# Reading a nanobody interface on an iron-molybdenum cofactor biosynthesis domain

The residue to look at first on this target is a glutamate in a short loop, sitting between two glycine-containing stretches that offer mostly backbone. It is the one acidic side chain in that part of the site, and the starting nanobody reaches it from two of its binding loops.

The target is the dinitrogenase iron-molybdenum cofactor biosynthesis domain-containing protein from Synergistaceae. Everything below, structures and outcomes alike, comes from a structural model: these are plausible predictions, and nobody has tested them at the bench.

Target sequence: MKIAVPLEGGNVCAHFGHAPQFMLVTADQGTVVKKEMLDNPGHEPGRLPKWLGDMGIEAIITGGMGERAVNLFRAQGIQVYMGVTGPADLAVEALLRGKLAGGASLCSHGSGHEHPGECGPGGSGCGH

Starting nanobody: QVQLQESGGGLVQAGGSLRLSCAASGTLFRRNVMGWYRQAPGKERELVASILSNGYPYYADSVKGRFTISRDNAKNTVYLQMNSLKPEDTAVYYCAVRRFLTGSGGGAKTYWGQGTQVTVSS

Structure prediction before any mutation:
Amino acid sequence: MKIAVPLEGGNVCAHFGHAPQFMLVTADQGTVVKKEMLDNPGHEPGRLPKWLGDMGIEAIITGGMGERAVNLFRAQGIQVYMGVTGPADLAVEALLRGKLAGGASLCSHGSGHEHPGECGPGGSGCGH
Amino acid sequence: QVQLQESGGGLVQAGGSLRLSCAASGTLFRRNVMGWYRQAPGKERELVASILSNGYPYYADSVKGRFTISRDNAKNTVYLQMNSLKPEDTAVYYCAVRRFLTGSGGGAKTYWGQGTQVTVSS
């Protein structure tokens, strides 16, 4: 099983498209066998779901993600876990044990001014 | 190993219809995704439609309401019914199968067809 996690400082990033790095985890029968750290190649629309899908990921764990990106992941049969915080390694272990619960995107919440369908610099989130 | 055989492309007038077919040979496993992508000259390949093994479809916004994806799991065949065709639908259409690997290392792999030309004249 291959799992992607947008990273910021070892934690799950709330800004999927703007995370500086991705952790790519390969697991066999619930055991992590490989971890890779990949630099974010850029945030053009549609690029990241294609890039990660081409690497063969089966799941992505994020704090938040825009609706277009969610649809592009799901169209590839990739499971999307949103609303996740804290250490990325713990989130991966929870997923592998079948105990990771997804929730609403964390990056779209803001008082009064929101950018629907996109998690970006104009909203509140993991930008710092 | 998965091999894909596409058919049904061609030349059609605007407002016309075409049906694309793609048969997959080899083992797909229970969990797979079949779909269609297209690439116009000078543009990147884009998703047109996909369909999960349980029959749930996804569509690009540009084709919703005009195109219908379906699959026959007994034949490992995916279909794209394209209605109300427009000149901007002109592209090479590629069948794709995304197979979720079993065993050591796991992951998913996408297999591509050779492509079939669809040309919509005005």
């Amino acid at each position: 099983m291959k799992i992607a996690v947008p990273l910021e400082g070892g934690n799950v990033c709330a800004h999927f498209g703007h995370a500086p790095q991705f952790m790519l985890v390969t697991a066999d029968q619930g055991t992590v066998v490989k971890k890779e750290m990949l630099d974010n190649p850029g945030h053009e629309p549609g690029r990241l779901p294609k890039w990660l899908g081409d690497m063969g990921i089966e799941a992505i764990i994020t704090g938040g993600m825009g609706e277009r990106a969610v649809n592009l992941f799901r169209a590839q049969g990739i499971q999307v876990y949103m609303g996740v915080t804290g250490p990325a390694d713990l989130a991966v272990e929870a997923l592998l044990r079948g105990k990771l619960a997804g929730g609403a995107s964390l990056c779209s919440h803001g008082s009064g001014h929101e950018h629907p369908g996109e998690c970006g610099p104009g909203g509140s989130g993991c930008g710092h | 190993q998965v091999q894909l055989q596409e058919s049904g492309g061609g030349l059609v007038q605007a407002g016309g219809s075409l049906r694309l077919s793609c048969a997959a040979s080899g083992t797909l496993f229970r969990r797979n995704v079949m779909g269609w992508y297209r690439q116009a000259p000078g543009k990147e390949r884009e998703l047109v439609a996909s369909i999960l093994s349980n029959g749930y479809p996804y569509y690009a916004d540009s084709v919703k309401g005009r195109f219908t994806i379906s699959r026959d799991n007994a034949k490992n065949t995916v279909y794209l019914q394209m209605n109300s065709l427009k000149p901007e639908d002109t592209a090479v259409y590629y069948c794709a199968v995304r197979r979720f690997l079993t065993g050591s290392g796991g992951g998913a792999k996408t297999y591509w067809g050779q492509g079939t030309q669809v040309t919509v004249s005005s």

Numbering simply counts along each chain, so it won't match the usual antibody schemes. The glutamate is target Glu58. In the starting design, binder Arg31 (CDR1) forms a salt bridge with it, Phe100 (CDR3) packs against it, and the backbone of Gly107 (CDR3) hydrogen-bonds to it. CDR2 covers the nearby helix around target Arg74 and Ala75. "The parent" below always means the running best design, which at first is this one.

## Phe100 at the glutamate loop

The first mutant carries Phe100 to His. If the binder takes on this substitution, its engagement with the target will likely be severely impaired. In the parent, Phe100 lies against target Glu58 and Gly77; with His100 the model finds no binding pose it trusts. Histidine is still aromatic but smaller and more polar, which may suit this packing spot less well. The parent stays as it is.

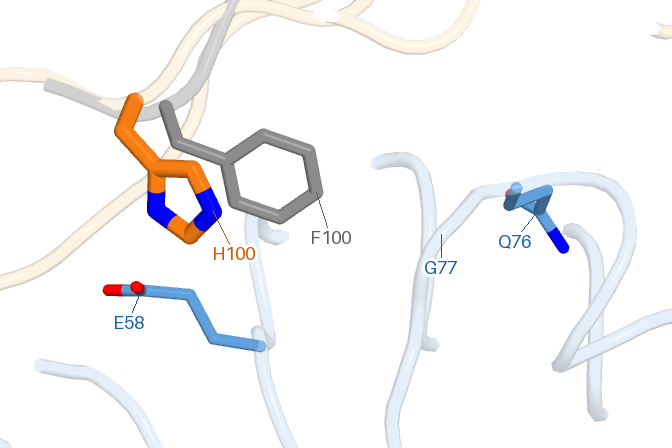
Phe100 to His, old side chain in gray and new one in orange, laid onto the parent's pose near target Glu58, Gln76 and Gly77 in blue. Here and below, any dashes link polar atoms that lie close in one sampled model; the text goes by what most predictions agree on, which may be fewer bonds.

## CDR2 over Arg74 and Ala75

The next mutant combines Tyr58 to Arg with Gly107 to Ser. Should both be made, recognition of the target is predicted to deteriorate sharply. Tyr58 packs on target Arg74 and Ala75, while Gly107 gives Glu58 a backbone hydrogen bond; neither contact survives in a reliable pose. Losing the flat aromatic ring over Arg74 could contribute, but the two changes arrive together and the blame can't be divided. The parent is unchanged.

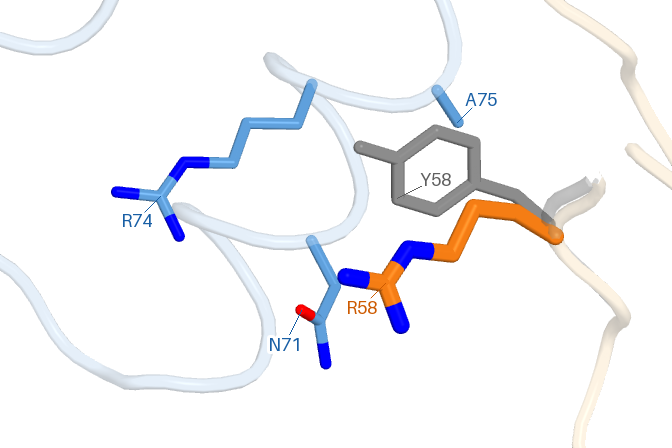
Tyr58 to Arg, laid onto the parent's pose, with target Asn71, Arg74 and Ala75.

Another pair follows: Ser50 to Trp and Tyr58 to Gln. With these, the predicted affinity of the binder for the target falls a long way. The Ser50 side chain hydrogen-bonds to the backbone of target Ala75, right beside the Tyr58 packing, and the model can't place the double mutant with any assurance. Tryptophan is far bulkier than serine and glutamine has no ring, so either change might be responsible. The parent carries on.

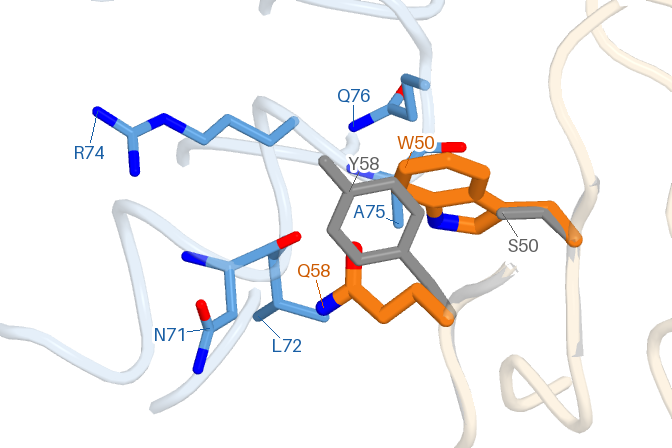
Ser50 to Trp and Tyr58 to Gln, laid onto the parent's pose, with target Asn71, Leu72, Arg74, Ala75 and Gln76.

## The middle of the site: Arg98, Val33 and Ser50

Now a single substitution in CDR3, Arg98 to Ser. According to the prediction, this variant binds the target much worse than the parent. Arg98 is the busiest side chain in the interface: it hydrogen-bonds to the backbone of target Gly53, Ile57 and Gln76, and packs on Gly53 and Gln76. Serine is probably too short to span that set of partners, and no dependable pose emerges. The parent keeps its arginine.

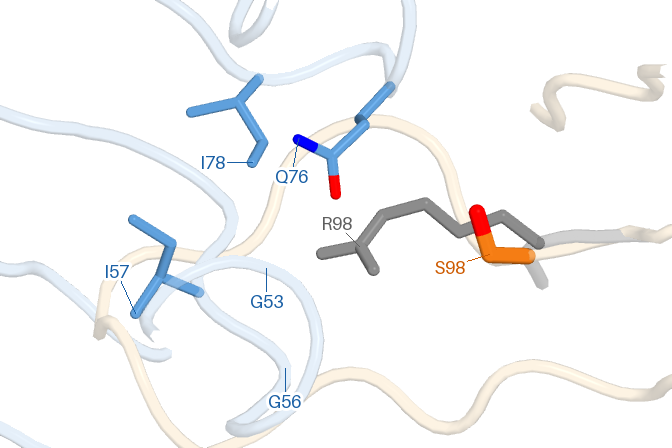
Arg98 to Ser, laid onto the parent's pose, with target Gly53, Gly56, Ile57, Gln76 and Ile78.

In CDR1, the substitution is Val33 to Ser. Think of it as a major predicted downgrade to binding. That is a large effect for a residue that only grazes target Ala75, Gln76 and Gly77 in the parent. Serine is smaller and more polar than valine, which may cost some snugness, but the light contacts don't fully explain why the pose is lost. The parent remains.

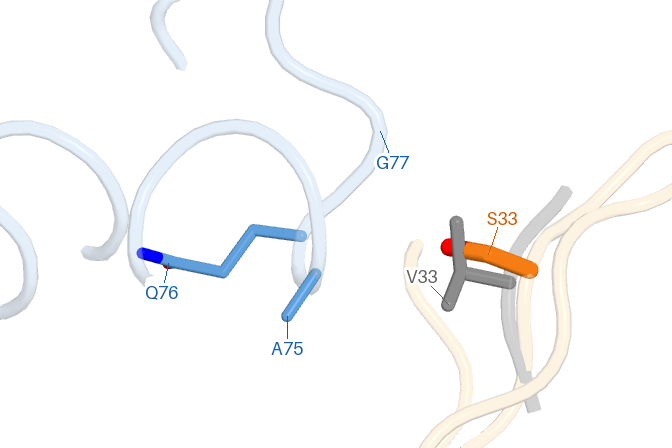
Val33 to Ser, laid onto the parent's pose, with target Ala75, Gln76 and Gly77.

Back in CDR2, the mutant is Ser50 to Lys, on its own. If the binder takes on this lysine, its engagement with the target will likely be badly impaired. The small serine, with its hydrogen bond to the backbone of Ala75, gives way to a long charged chain, and the model no longer commits to a pose. Size is the likeliest problem, since lysine and the earlier tryptophan are both much larger than serine. The parent is retained.

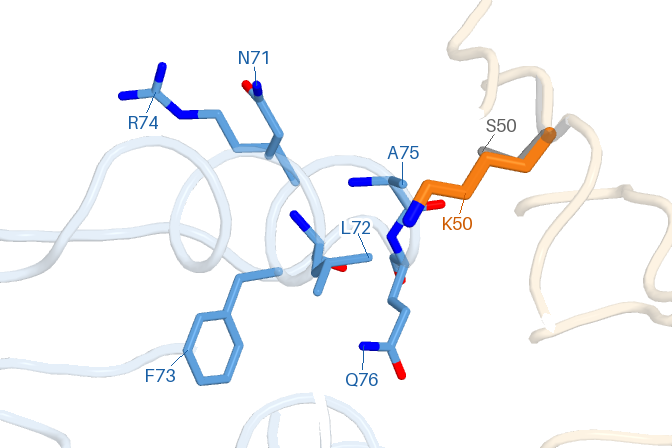
Ser50 to Lys, laid onto the parent's pose, with target Asn71, Leu72, Phe73, Arg74, Ala75 and Gln76.

## The outer edges: Arg31 and position 104

This mutant pairs Arg31 to Gln in CDR1 with Ser104 to Arg in CDR3. Should both be made, recognition of the target is predicted to improve. The binder gives up the Arg31 salt bridge with Glu58 and its hydrogen bond to the backbone of Gly77; Gln31 makes no lasting contact. At the other edge, Ser104 hardly meets target Asp28, whereas Arg104 packs on it and forms a salt bridge, a natural match of opposite charges. Elsewhere, Leu47 now packs on target Leu72, and the backbones of Tyr59 and Gly105 hydrogen-bond to Asn71 and Met1. The new salt bridge may well help, but no mutant separates the two substitutions. This double mutant becomes the parent.

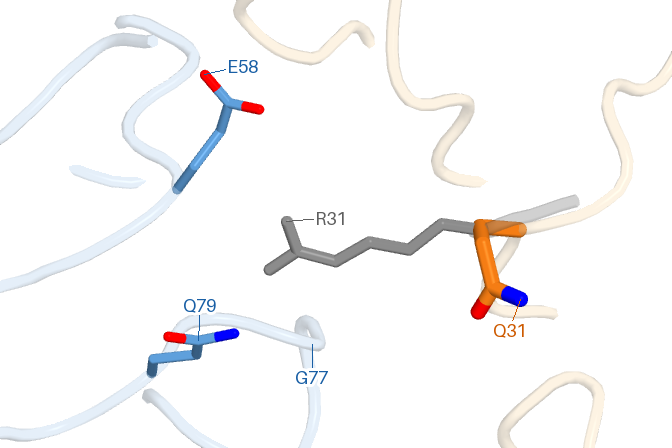
Arg31 to Gln, with target Glu58, Gly77 and Gln79.

## Tyr59, Leu52 and Gly107

On the new parent, the mutant combines Tyr59 to Val with Gly107 to Ser. With these, the binder's predicted affinity for the target falls steeply. Both residues contribute through their backbones, Tyr59 to Asn71 and Gly107 to Glu58, yet changing the side chains leaves the model without a credible pose. Any side chain at 107 may crowd a spot where glycine has none, though the pairing leaves this open. The parent holds.

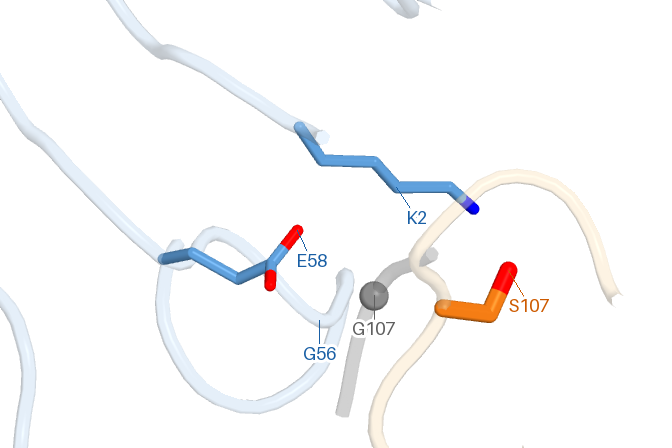
Gly107 to Ser, laid onto the parent's pose, with target Lys2, Gly56 and Glu58.

Next come Leu52 to Glu and Tyr59 to Ala, both in CDR2. According to the prediction, the resulting variant binds the target far worse than the parent. Leu52 only brushes target Arg74 and Gly77, and Tyr59 offers its backbone to Asn71. A glutamate near Arg74 sounds attractive on charge alone, but no convincing pose supports such a pairing. The contacts don't say which change matters more. The parent stays.

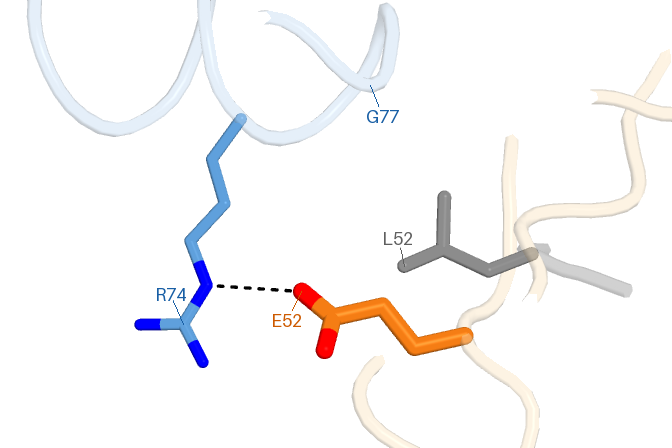
Leu52 to Glu, with target Arg74 and Gly77.

## Arg98 with Arg104, then CDR2 again

Here Arg98 to Asn is joined by Arg104 to Ile. Think of the pair as a steep predicted downgrade to binding. Arg98 still holds the backbone of Gly53, Ile57 and Gln76, now packing on Gln76 and Ile78, while Arg104 has its salt bridge with Asp28. Asparagine is shorter than arginine and isoleucine carries no charge, so both sets of contacts are at risk, and the model offers no firm pose. The parent keeps both arginines.

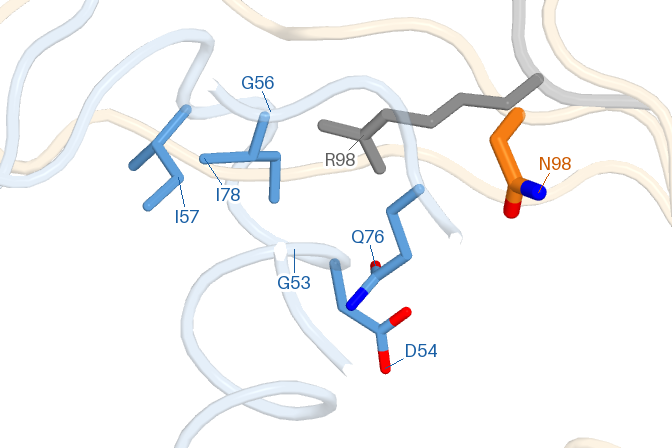
Arg98 to Asn, laid onto the parent's pose, with target Gly53, Asp54, Gly56, Ile57, Gln76 and Ile78.

Another mutant joins Tyr58 to Glu and Gly107 to Ser. If the binder takes on both, its engagement with the target will likely be gravely impaired. Glutamate could in principle attract Arg74, but it lacks the ring that packs on Arg74 and Ala75, and the pose dissolves. Since Gly107 changes too, the result can't be pinned on Tyr58 alone. The parent is untouched.

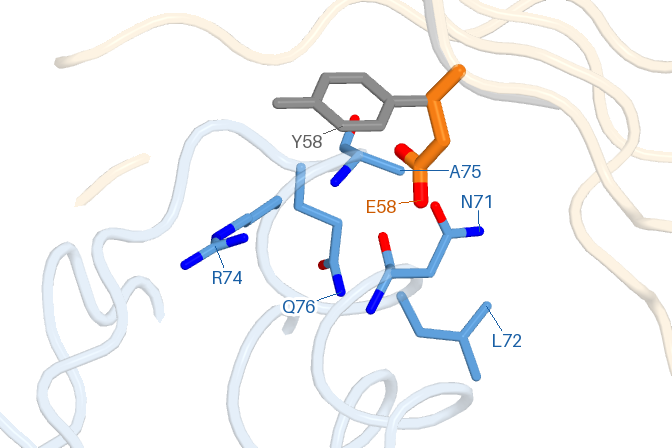
Tyr58 to Glu, laid onto the parent's pose, with target Asn71, Leu72, Arg74, Ala75 and Gln76.

A gentler-looking pair is Leu52 to Phe with Tyr59 to Phe. Should these be made, recognition of the target is expected to deteriorate greatly. Both replacements are hydrophobic, and Tyr59 loses only its hydroxyl. Its recorded bond to Asn71 comes from the backbone, and Leu52 has only a glancing contact, so the contacts don't explain the size of the drop. The parent persists.

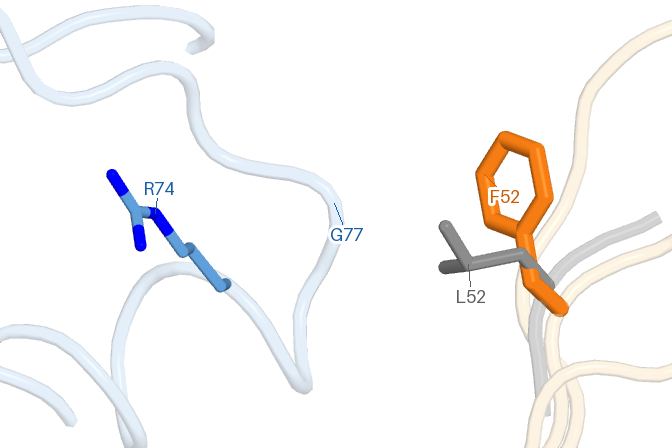
Leu52 to Phe, with target Arg74 and Gly77.

## Gly107 beside Lys2 and Glu58, and the Leu52–Tyr58 pair

Gly107 to Tyr comes alone. With it, the predicted affinity of the binder for the target falls dramatically. This time there is a pose to inspect: Tyr107 keeps the backbone hydrogen bond to Glu58 and packs on target Lys2, and the backbone of Gly106 bonds to that of Met1. But Leu47 loses its packing on Leu72, and Tyr59 its bond to Asn71. The bulky ring may be shifting the binder at CDR2's expense. The parent stays with glycine.

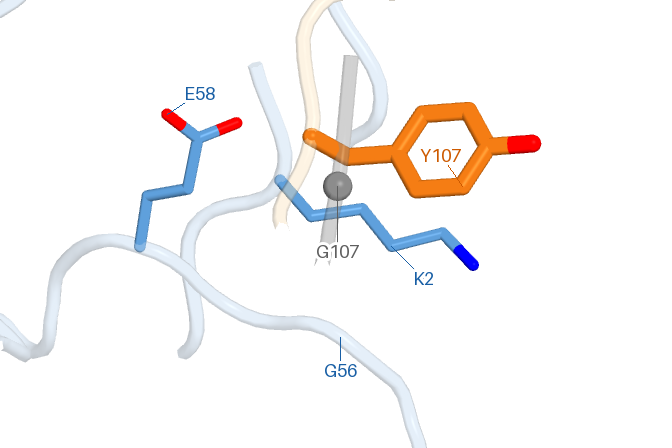
Gly107 to Tyr, with target Lys2, Gly56 and Glu58.

Then Leu52 to Glu is combined with Tyr58 to Glu. According to the prediction, this variant binds the target very much worse than the parent. Two acids now face the neighborhood of Arg74, in place of a leucine that skims it and a tyrosine that packs on it. Loss of nonpolar and aromatic surface is a reasonable suspect, and no trustworthy pose appears. The parent is kept.

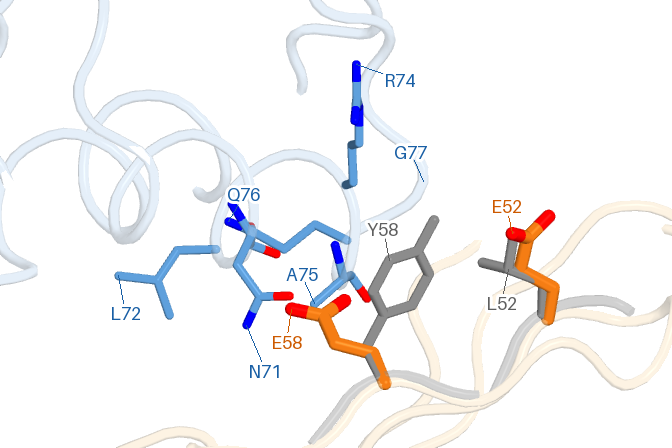
Tyr58 to Glu and Leu52 to Glu, laid onto the parent's pose, with target Asn71, Leu72, Arg74, Ala75, Gln76 and Gly77.

Gly107 to Asn is also a single substitution. Think of it as a drastic predicted downgrade to binding. The binder settles in a different pose, where Asn107 merely grazes target Asp54 and the hydrogen bond to Glu58 is gone. Even a mid-sized polar side chain seems to be more than this position accommodates. The parent goes forward unchanged.

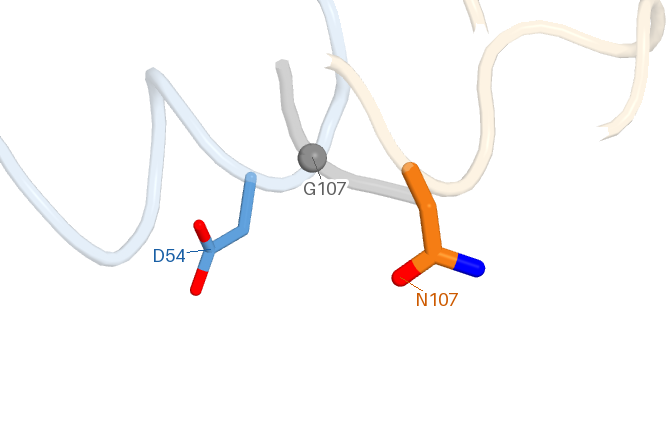
Gly107 to Asn, with the old binder laid onto the new pose, near target Asp54.

## Tyr56, at the margin of CDR2

Tyr56 to Glu is a single substitution in CDR2. If the binder takes it on, its engagement with the target will likely be enhanced. Neither the old tyrosine nor the new glutamate makes a steady contact with the target, so the contacts offer no explanation for the gain. The mutant becomes the parent.

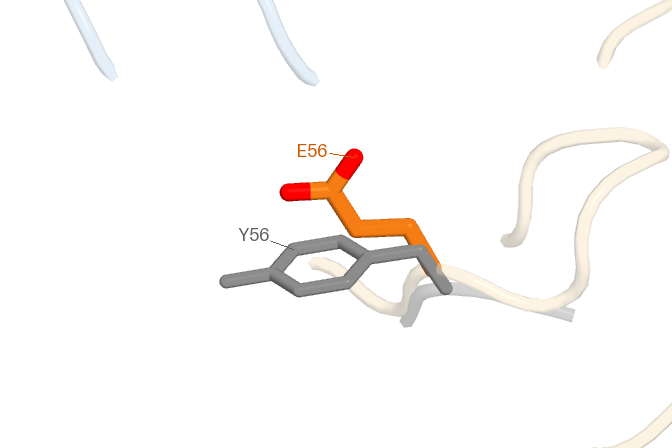
Tyr56 to Glu, with no target residue close enough to be drawn.

## The final design and what this target wants

The overall best design is therefore the starting nanobody with Arg31 to Gln, Ser104 to Arg and Tyr56 to Glu. It is predicted to bind far better than the start, though the model is only moderately confident of the interface.

Final sequence: QVQLQESGGGLVQAGGSLRLSCAASGTLFRQNVMGWYRQAPGKERELVASILSNGEPYYADSVKGRFTISRDNAKNTVYLQMNSLKPEDTAVYYCAVRRFLTGRGGGAKTYWGQGTQVTVSS

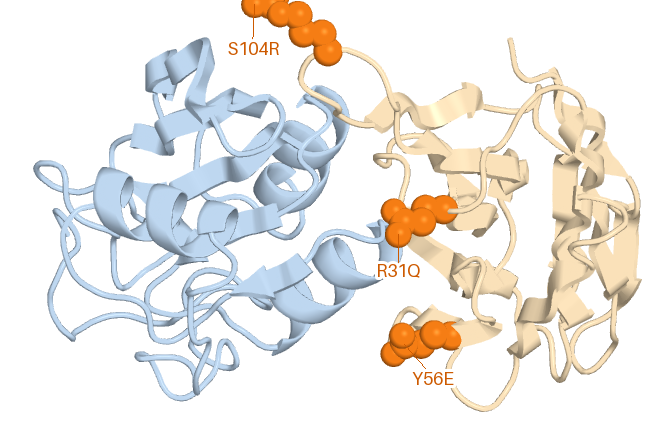
The whole final complex, target in pale blue and binder in pale orange, with the side chains that differ from the start as orange spheres.

The predictions favor leaving the center alone. Position 98 wants a long arginine that can reach the backbone of Gly53, Ile57 and Gln76; serine fails there alone, and asparagine fails alongside another change. Position 100 favors phenylalanine against Glu58 and Gly77, position 33 a small nonpolar valine, and position 50 a small serine that can bond to the backbone of Ala75.

Gly107 is best kept as glycine: tyrosine and asparagine each do badly alone, and serine appears only in losing pairs. Tyr58 looks like an aromatic position over Arg74 and Ala75, but its arginine, glutamine and glutamate replacements all come with a second change. The same caution applies to Leu52 and Tyr59, which are safest left as they are.

The edges seem more forgiving. An arginine at 104 suits Asp28, and glutamine at 31 is tolerated in its company, although their separate effects are unknown. Glutamate at 56 is favored for reasons the contacts don't reveal. What to avoid, then, is bulk at 50 and 107, a short side chain at 98, and trading the ring at 58 for a charge on the strength of Arg74 alone.